# Designing an antibody Fv against the immunity factor for TNT

The target, the immunity factor for TNT from Mycolicibacterium: MNPLSPYRELMSWANRAGYSVTPTDQTNATVFWSDPGGEIRYYCRNEYGQRVSLTRVTREGPEELVLIAATNEVLQRYLIGRFGNVIRDELGLDVLRAPWTVDQVAEGYAVTDMGDDGCRALLRDGSVVAKAPEATLSLLTLVPLSHYMRLSIADLMDSFLDPHGAPLLENGHYA

The starting Fv, with heavy chain (HC) and light chain (LC) each numbered sequentially: VH: EVQLVESGGGLVQPGGSLRLSCAASGFAFSSSAMSWVRQAPGKGPEWVANITPLGRTTHYVDSVKGRFTISRDNAKNSLYLQMNSLRAEDTAVYYCARTTVDYGPMDYWGQGTLVTVSS VL: DIQMTQSPSSLSASVGDRVTVTCRASEFIDKYLNWYQQKPGKAPKVLIYATIVLQSGVPSRFSGSGSGTDFTLTISSLQPEDFATYYCQQSLKKPWTFGQGTKLEIK

This is the structural model for those sequences.
């Protein structure tokens, strides 16, 4: 059995994005999945220590790594952003812009070059916060995440519901 | 494998109507946003309409608002475009396309169906 | 609406050449710029999304760069199968809009 309790706020958020949540599957993963008969599944699993992994399966594809997060709270922030733009689209709001270059990473954070493990790392004060695969795609994952880390879960969710993205964005720009 | 197959195109007089269909298979249709994109002869593509995965929100290019209606039937894995009050400038190949929400690329396109609006 | 202007409108090049196509947005679109390839009689095919990310299965000779309003598609060493028309498309604001295209012809 997965010892992690379901994340109530995140479960509701995922439901708004059209995803159902299985709190604990046969592999002790929390699973976010599209619609019955839908083909997108995200698997969240406890790893060594407090680390959590997120993988994705699409209908006929292999299970692929999306993110390794140092803590559950890091992963929650990633998923809020991931589902947040789906929610915005369903509400008829414009896409909430995300930063994406190394020089746009949030103050106090850094993104590494590609490591031997095929991942970049997001660092806070030298400590690994998250890792993501792929040379260019990892920037689109980690740079926005560095900004999400600066907000509470509630403020981050509010940002995705605000037409202008406040408080994550200020006048269309990251603070 | 992903397949998107459009149908329902043809020759129609100005002011007429057509209903385009797109049959989807090989992917999570009910979890994907979908678009119609048209391309007039010798011209670049023009995005026409988009519908969210659950069908709750639609968007249109201004030139078709009030005349075209995008819809989906997730139980049948089908996307539709009802086109009314057709004009000569609507003449184009119409593609259905799967879209992603985050960055908006249309990463799978059908073969297209030709709509000709001519007297 | 955001207008997308491509240049050049057509281009002739030889196999092995480095080819550059540009795209300018009429207003700021950040990184929300996608590139498509279209061969005669076929639907467009996405090459690059989010300015820089290569779509799966696309050869590494294709790359994208730019930000804000000015964007570039580069083919580092042109191959015979790259004969096509190339389109940019912004996806920040609906209506999503395409450029008018750049036709690449092989000498």
């Amino acid at each position: 059995m997965n010892p992690l309790s379901p994340y109530r706020e995140l479960m509701s958020w995922a439901n708004r994005a059209g995803y159902s949540v299985t709190p604990t599957d046969q592999t002790n993963a929390t699973v976010f999945w599209s619609d019955p008969g839908g083909e997108i599944r995200y698997y969240c699993r406890n790893e060594y220590g407090q680390r959590v992994s997120l993988t994705r399966v699409t209908r006929e594809g292999p299970e692929e790594l999306v993110l390794i997060a140092a803590t559950n709270e890091v992963l929650q922030r990633y998923l809020i952003g991931r589902f947040g733009n789906v929610i915005r689209d369903e509400l008829g709001l414009d896409v909430l812009r995300a930063p994406w270059t190394v020089d746009q990473v949030a103050e106090g954070y850094a993104v590494t070059d590609m490591g031997d493990d095929g991942c970049r790392a997001l660092l806070r004060d030298g400590s690994v916060v998250a890792k993501a695969p792929e040379a260019t795609l990892s920037l689109l994952t980690l740079v926005p995440l560095s900004h999400y880390m600066r907000l509470s879960i509630a403020d981050l969710m509010d940002s995705f519901l605000d037409p202008h993205g406040a408080p994550l964005l200020e006048n269309g720009h990251y603070a | 494998e992903v397949q998107l197959v459009e149908s329902g195109g043809g020759l129609v007089q100005p002011g007429g109507s057509l209903r385009l269909s797109c049959a989807a298979s090989g992917f999570a249709f009910s979890s994907s946003a979908m678009s119609w994109v048209r391309q007039a002869p010798g011209k670049g593509p023009e995005w026409v309409a988009n519908i969210t995965p659950l069908g709750r929100t639609t968007h249109y290019v201004d030139s078709v608002k009030g005349r075209f209606t995008i819809s989906r039937d997730n139980a049948k894995n089908s996307l539709y475009l009802q086109m009314n009050s057709l004009r000569a400038e609507d003449t184009a190949v119409y593609y259905c396309a799967r879209t992603t929400v985050d960055y908006g690329p249309m990463d799978y396109w059908g073969q297209g169906t030709l709509v000709t609006v001519s007297s | 609406d955001i207008q997308m202007t491509q240049s050049p409108s057509s281009l002739s090049a030889s196999v092995g050449d480095r080819v550059t196509v540009t795209c300018r947005a009429s207003e700021f679109i950040d990184k929300y710029l996608n590139w498509y390839q279209q061969k005669p009689g076929k639907a467009p095919k996405v090459l690059i999304y989010a300015t820089i990310v290569l779509q799966s299965g696309v050869p590494s000779r294709f790359s994208g760069s730019g930000s804000g309003t000015d964007f570039t598609l580069t083919i580092s060493s042109l191959q015979p199968e790259d004969f096509a028309t190339y389109y940019c498309q912004q996806s920040l604001k609906k209506p999503w809009t395409f450029g008018q295209g750049t036709k690449l012809e092989i000498k």

All structures and outcomes here come from computed predictions, not measurements.

## LC Y to F at position 32 and S to R at position 91

How do these swaps change predicted binding? They erode it, and the variant is dropped. In the parent, the best design so far, LC Y32 rests against target V95 and R97 and hydrogen-bonds to the A98 backbone, while LC S91 grazes target V95. The variant has no reliable pose. Losing the tyrosine hydroxyl or adding a bulky cation could be responsible.

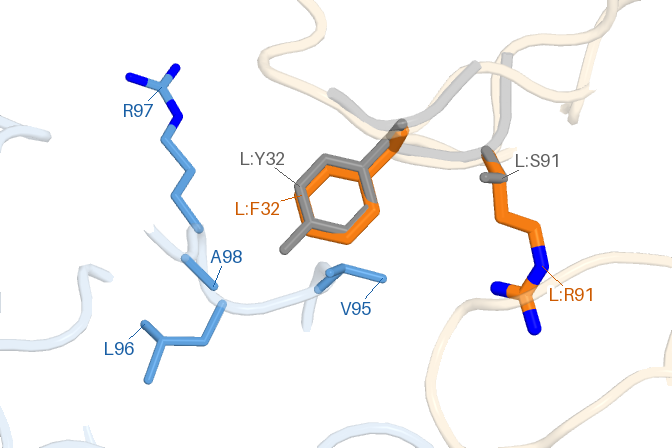
LC Y to F at position 32 and S to R at position 91 near target V95 and R97, with old side chains gray, new ones orange and target residues blue. Throughout, dashed lines are the polar contacts of just the one model drawn; the description keeps to bonds found in a majority of the models.

## HC S to A at position 31, LC F to L at position 28 and D to N at position 30

With these swaps, is binding tightened or loosened? Greatly loosened, by the look of the prediction, so the parent stays. HC S31 hydrogen-bonds to target S34. LC D30 forms a salt bridge with target R97, which LC F28 brushes. The variant gives up a hydroxyl, a charge and a ring, and cannot be placed confidently, leaving their separate costs unknown.

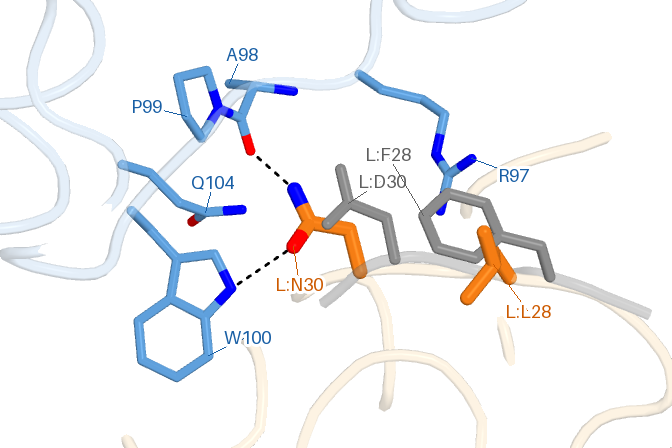
LC D to N at position 30 and F to L at position 28 beside target R97 and W100.

## HC A to H at position 28 and LC K to D at position 94

Is this pair expected to increase affinity? No; a large decrease is expected, and both swaps are discarded. HC A28 sits against target E39 and I40, and LC K94 pairs with target D89. No dependable pose emerges. Facing D89 with another acid is plausibly repulsive, though histidine may also crowd its site.

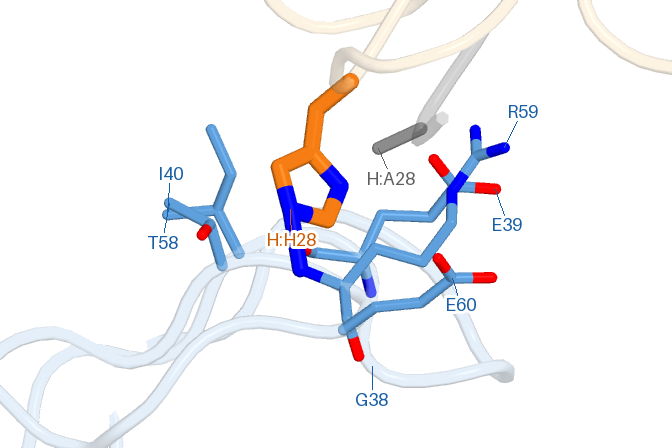
HC A to H at position 28 near target E39, I40 and R59.

## HC P to A at position 53

How does this CDR-H2 swap change predicted affinity? It probably raises it, and the variant becomes the parent. Proline only skims target E90, whereas alanine makes a backbone hydrogen bond to it, as HC R56 now does too. HC T57 shifts its packing from target E90 to G92. Proline lacks a backbone NH, so replacing it likely supplies a donor for the glutamate.

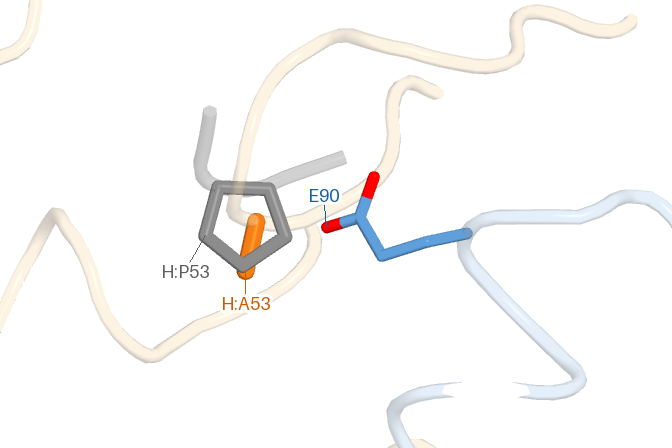
HC P to A at position 53 beside target E90.

## HC A to P at position 28

What does proline in CDR-H1 do to predicted binding? It leaves it about as is, so the parent stands. Both residues lie against target E39 and I40, suggesting that either compact side chain fits.

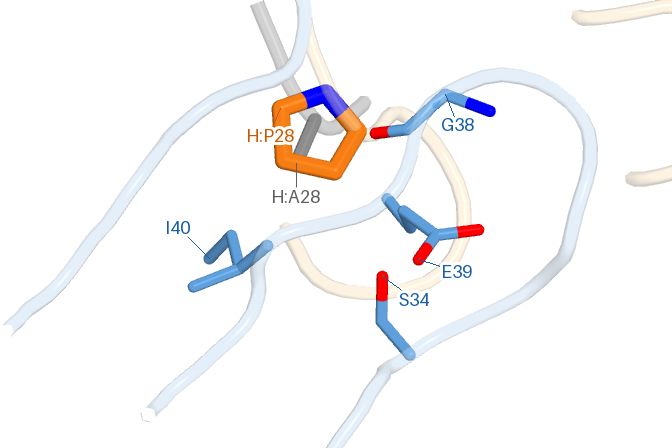
HC A to P at position 28 beside target E39 and I40.

## LC Y to N at position 49

Does this framework swap tighten or loosen binding? It loosens it in the model and is not kept. Tyrosine lightly touches target L137 and L140, while asparagine holds no lasting contact. LC D30 gains a hydrogen bond to target W100, but a short polar residue may cover the leucines less well than a ring.

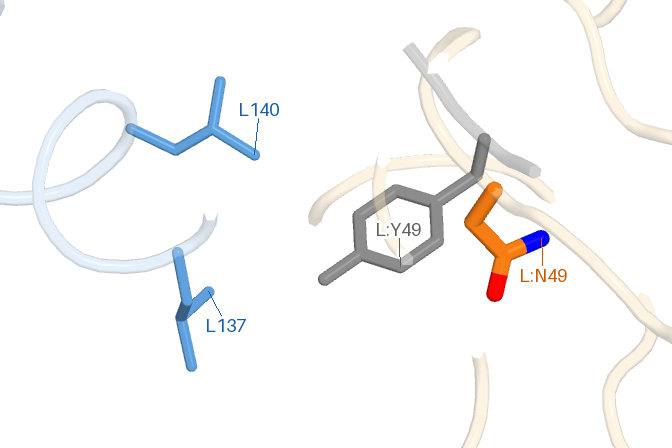
LC Y to N at position 49 near target L137 and L140.

## HC Y to V at position 103

Is this CDR-H3 swap expected to increase affinity? No; little change is expected, and the parent remains. Valine loses tyrosine's contact with target L140, while LC I52 picks up target T136. The ring's contact seems dispensable, or else is compensated.

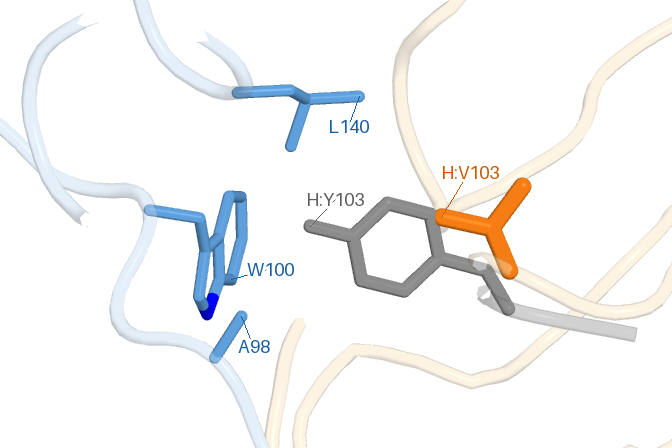
HC Y to V at position 103 near target W100 and L140.

## HC R to E at position 56 and LC Y to V at position 32

How do these swaps change predicted affinity? They probably lower it, so neither is retained. HC E56 keeps the backbone hydrogen bond to target E90 but loses arginine's packing and brings like charges together. LC V32 loses tyrosine's hold on target V95, R97 and A98, although LC K31 gains contact with target T101. Either swap could explain the decline.

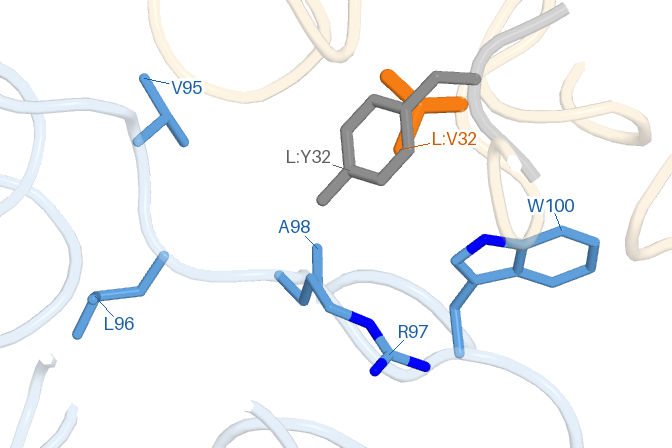
LC Y to V at position 32 near target V95, R97 and A98.

## HC L to W at position 54 and Y to W at position 103, LC D to S at position 30

What happens to predicted binding with these swaps? It erodes sharply, and the parent is kept. HC L54 nestles against target G18 and E90, HC Y103 meets target L140, and LC D30 pairs with target R97. The variant's placement is uncertain. Tryptophan may overfill a site, and serine cannot form the salt bridge.

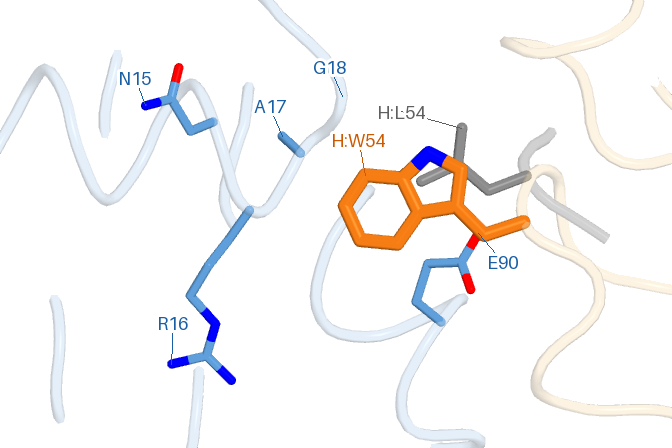
HC L to W at position 54 near target G18 and E90.

## HC T to S at position 57 and Y to W at position 103, LC L to I at position 54

With this set, is binding tightened or loosened? Seemingly neither in the model, so the parent carries on. HC S57 trades threonine's packing on target G92 for a hydrogen bond to its backbone, keeping the one to E90. HC W103 reaches target W100 as well as L140, and LC position 54 stays out of steady contact. Tryptophan at 103 appears tolerated, pointing to the other swaps in the previous variant's decline.

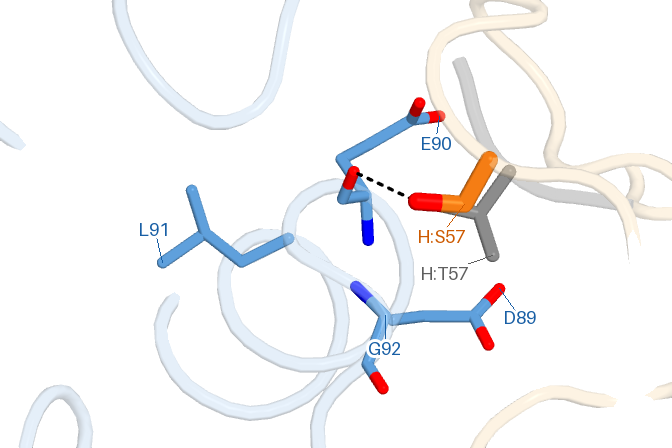
HC T to S at position 57 beside target E90 and G92.

## HC T to S at position 52 and T to A at position 57

Are these CDR-H2 swaps expected to increase affinity? Yes, an increase is expected, and this becomes the parent. HC S52 preserves the packing on target D89 and E90 and the hydrogen bond to E90. HC A57 gives up its hydrogen bond and only grazes target D89 through G92. HC H59 gains target G92 and LC I52 gains T136, while HC L54 leaves G18 and LC D30 packs less against R97. Smaller side chains may let the loop settle better, but neither swap is tested alone.

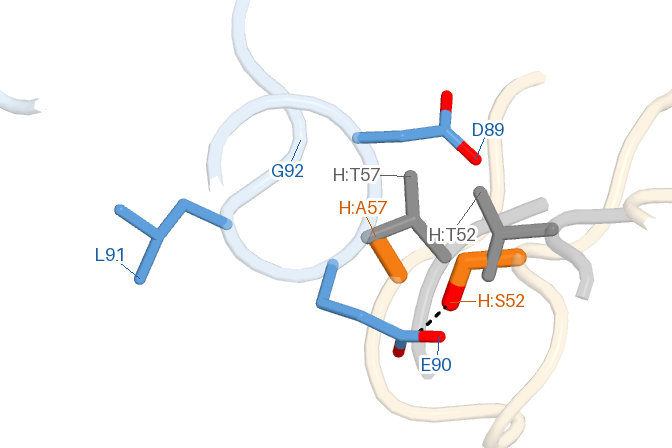
HC T to S at position 52 and T to A at position 57 beside target D89 through G92.

## HC A to S at position 28

How does serine here change predicted affinity? It probably leaves it unchanged, and alanine stays. Serine touches the same target E39 and I40, with no evident benefit from its hydroxyl.

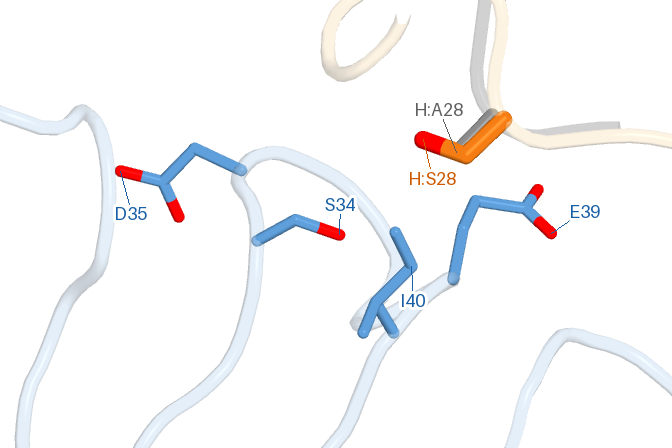
HC A to S at position 28 beside target E39 and I40.

## HC A to P at position 28 and Y to F at position 103, LC W to Y at position 96

What do these swaps do to predicted binding? They boost it, and all pass into the new parent. HC P28 contacts target T58 and R59 alongside E39 and I40, and HC F103 keeps target L140. LC position 96 has no stable target contact either way, but nearby LC K93 packs against target D94 and LC K94 gains a backbone hydrogen bond to it. Proline alone made little difference in an earlier parent, so the gain cannot be assigned to one swap.

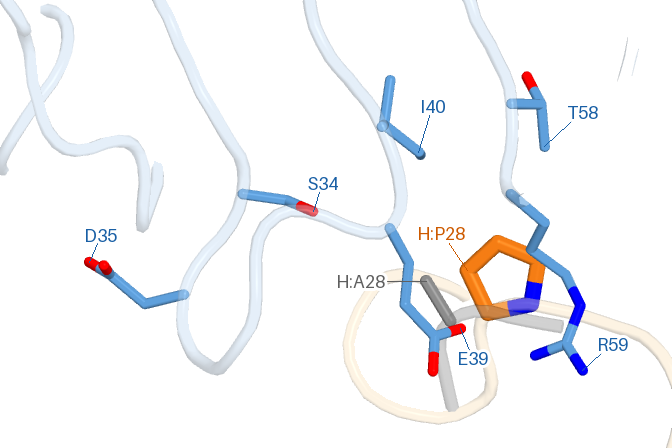
HC A to P at position 28 beside target E39, I40, T58 and R59.

## HC M to L at position 106 and LC K to R at position 94

Does this pair tighten or loosen binding? Apparently neither, as modelled, and the parent holds. HC position 106 has no steady target contact before or after. LC R94 keeps the salt bridge to target D89, adds one to D94 and hydrogen-bonds to the L93 backbone, while LC K93 loses its packing on target D94. Either cation seems to suit this acidic patch.

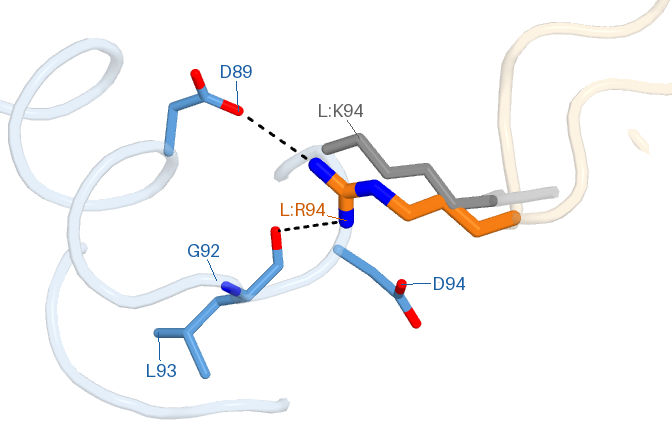
LC K to R at position 94 near target D89, L93 and D94.

## HC H to S at position 59

Is this CDR-H2 swap expected to increase affinity? No; essentially no change is expected, so histidine stays. Serine loses both the packing and the hydrogen bond with target G92, suggesting those contacts contribute little.

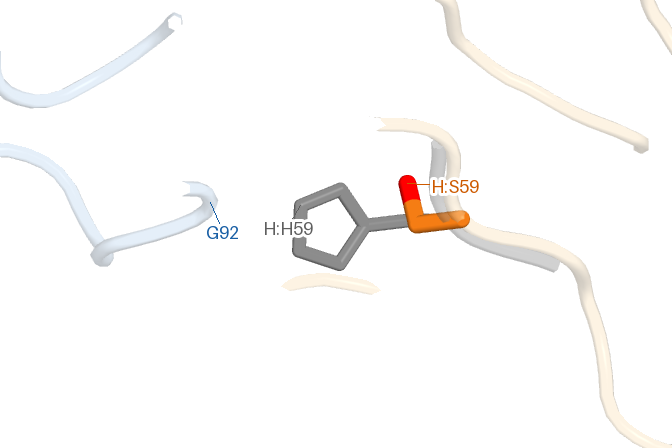
HC H to S at position 59 near target G92.

## What the target wants from a binder

The best design carries HC P28, S52, A53, A57 and F103 with LC Y96. It has a confidently modelled interface and far better predicted binding than the start.

Its sequence: VH: EVQLVESGGGLVQPGGSLRLSCAASGFPFSSSAMSWVRQAPGKGPEWVANISALGRATHYVDSVKGRFTISRDNAKNSLYLQMNSLRAEDTAVYYCARTTVDFGPMDYWGQGTLVTVSS VL: DIQMTQSPSSLSASVGDRVTVTCRASEFIDKYLNWYQQKPGKAPKVLIYATIVLQSGVPSRFSGSGSGTDFTLTISSLQPEDFATYYCQQSLKKPYTFGQGTKLEIK

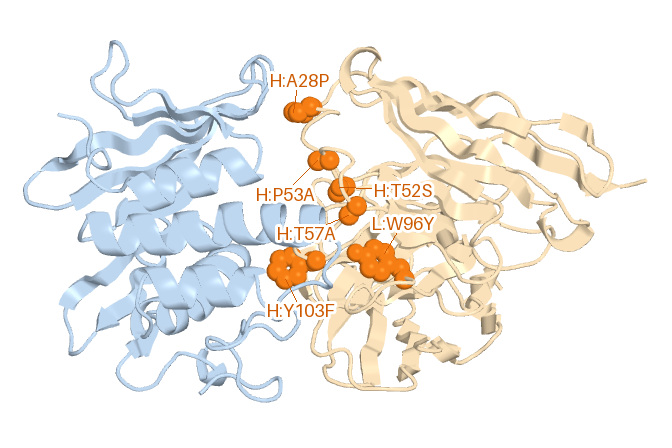
The final complex, with the target pale blue, the binder pale orange and side chains that differ from the start as orange spheres.

The predictions favor a CDR-H2 that surrounds target E90 with hydrogen bonds: a small hydroxyl at HC 52, alanine rather than proline at 53, backbone contacts from 54 and 56, and a small residue at 57. They also favor complementary charges, with LC D30 facing target R97 and lysine or arginine at LC 94 facing target D89. HC D102 pairs with target R82, though it is never varied.

The favored designs keep LC Y32 against target V95, R97 and A98, and LC Y49 near target L137 and L140. HC 28 accepts several compact residues, while HC 59 and 103 are forgiving.

The predictions argue against proline at HC 53 and asparagine at LC 49. More tentatively, since these swaps come only in combinations, they discourage acids at HC 56 or LC 94, tryptophan at HC 54, and replacing LC D30 or Y32.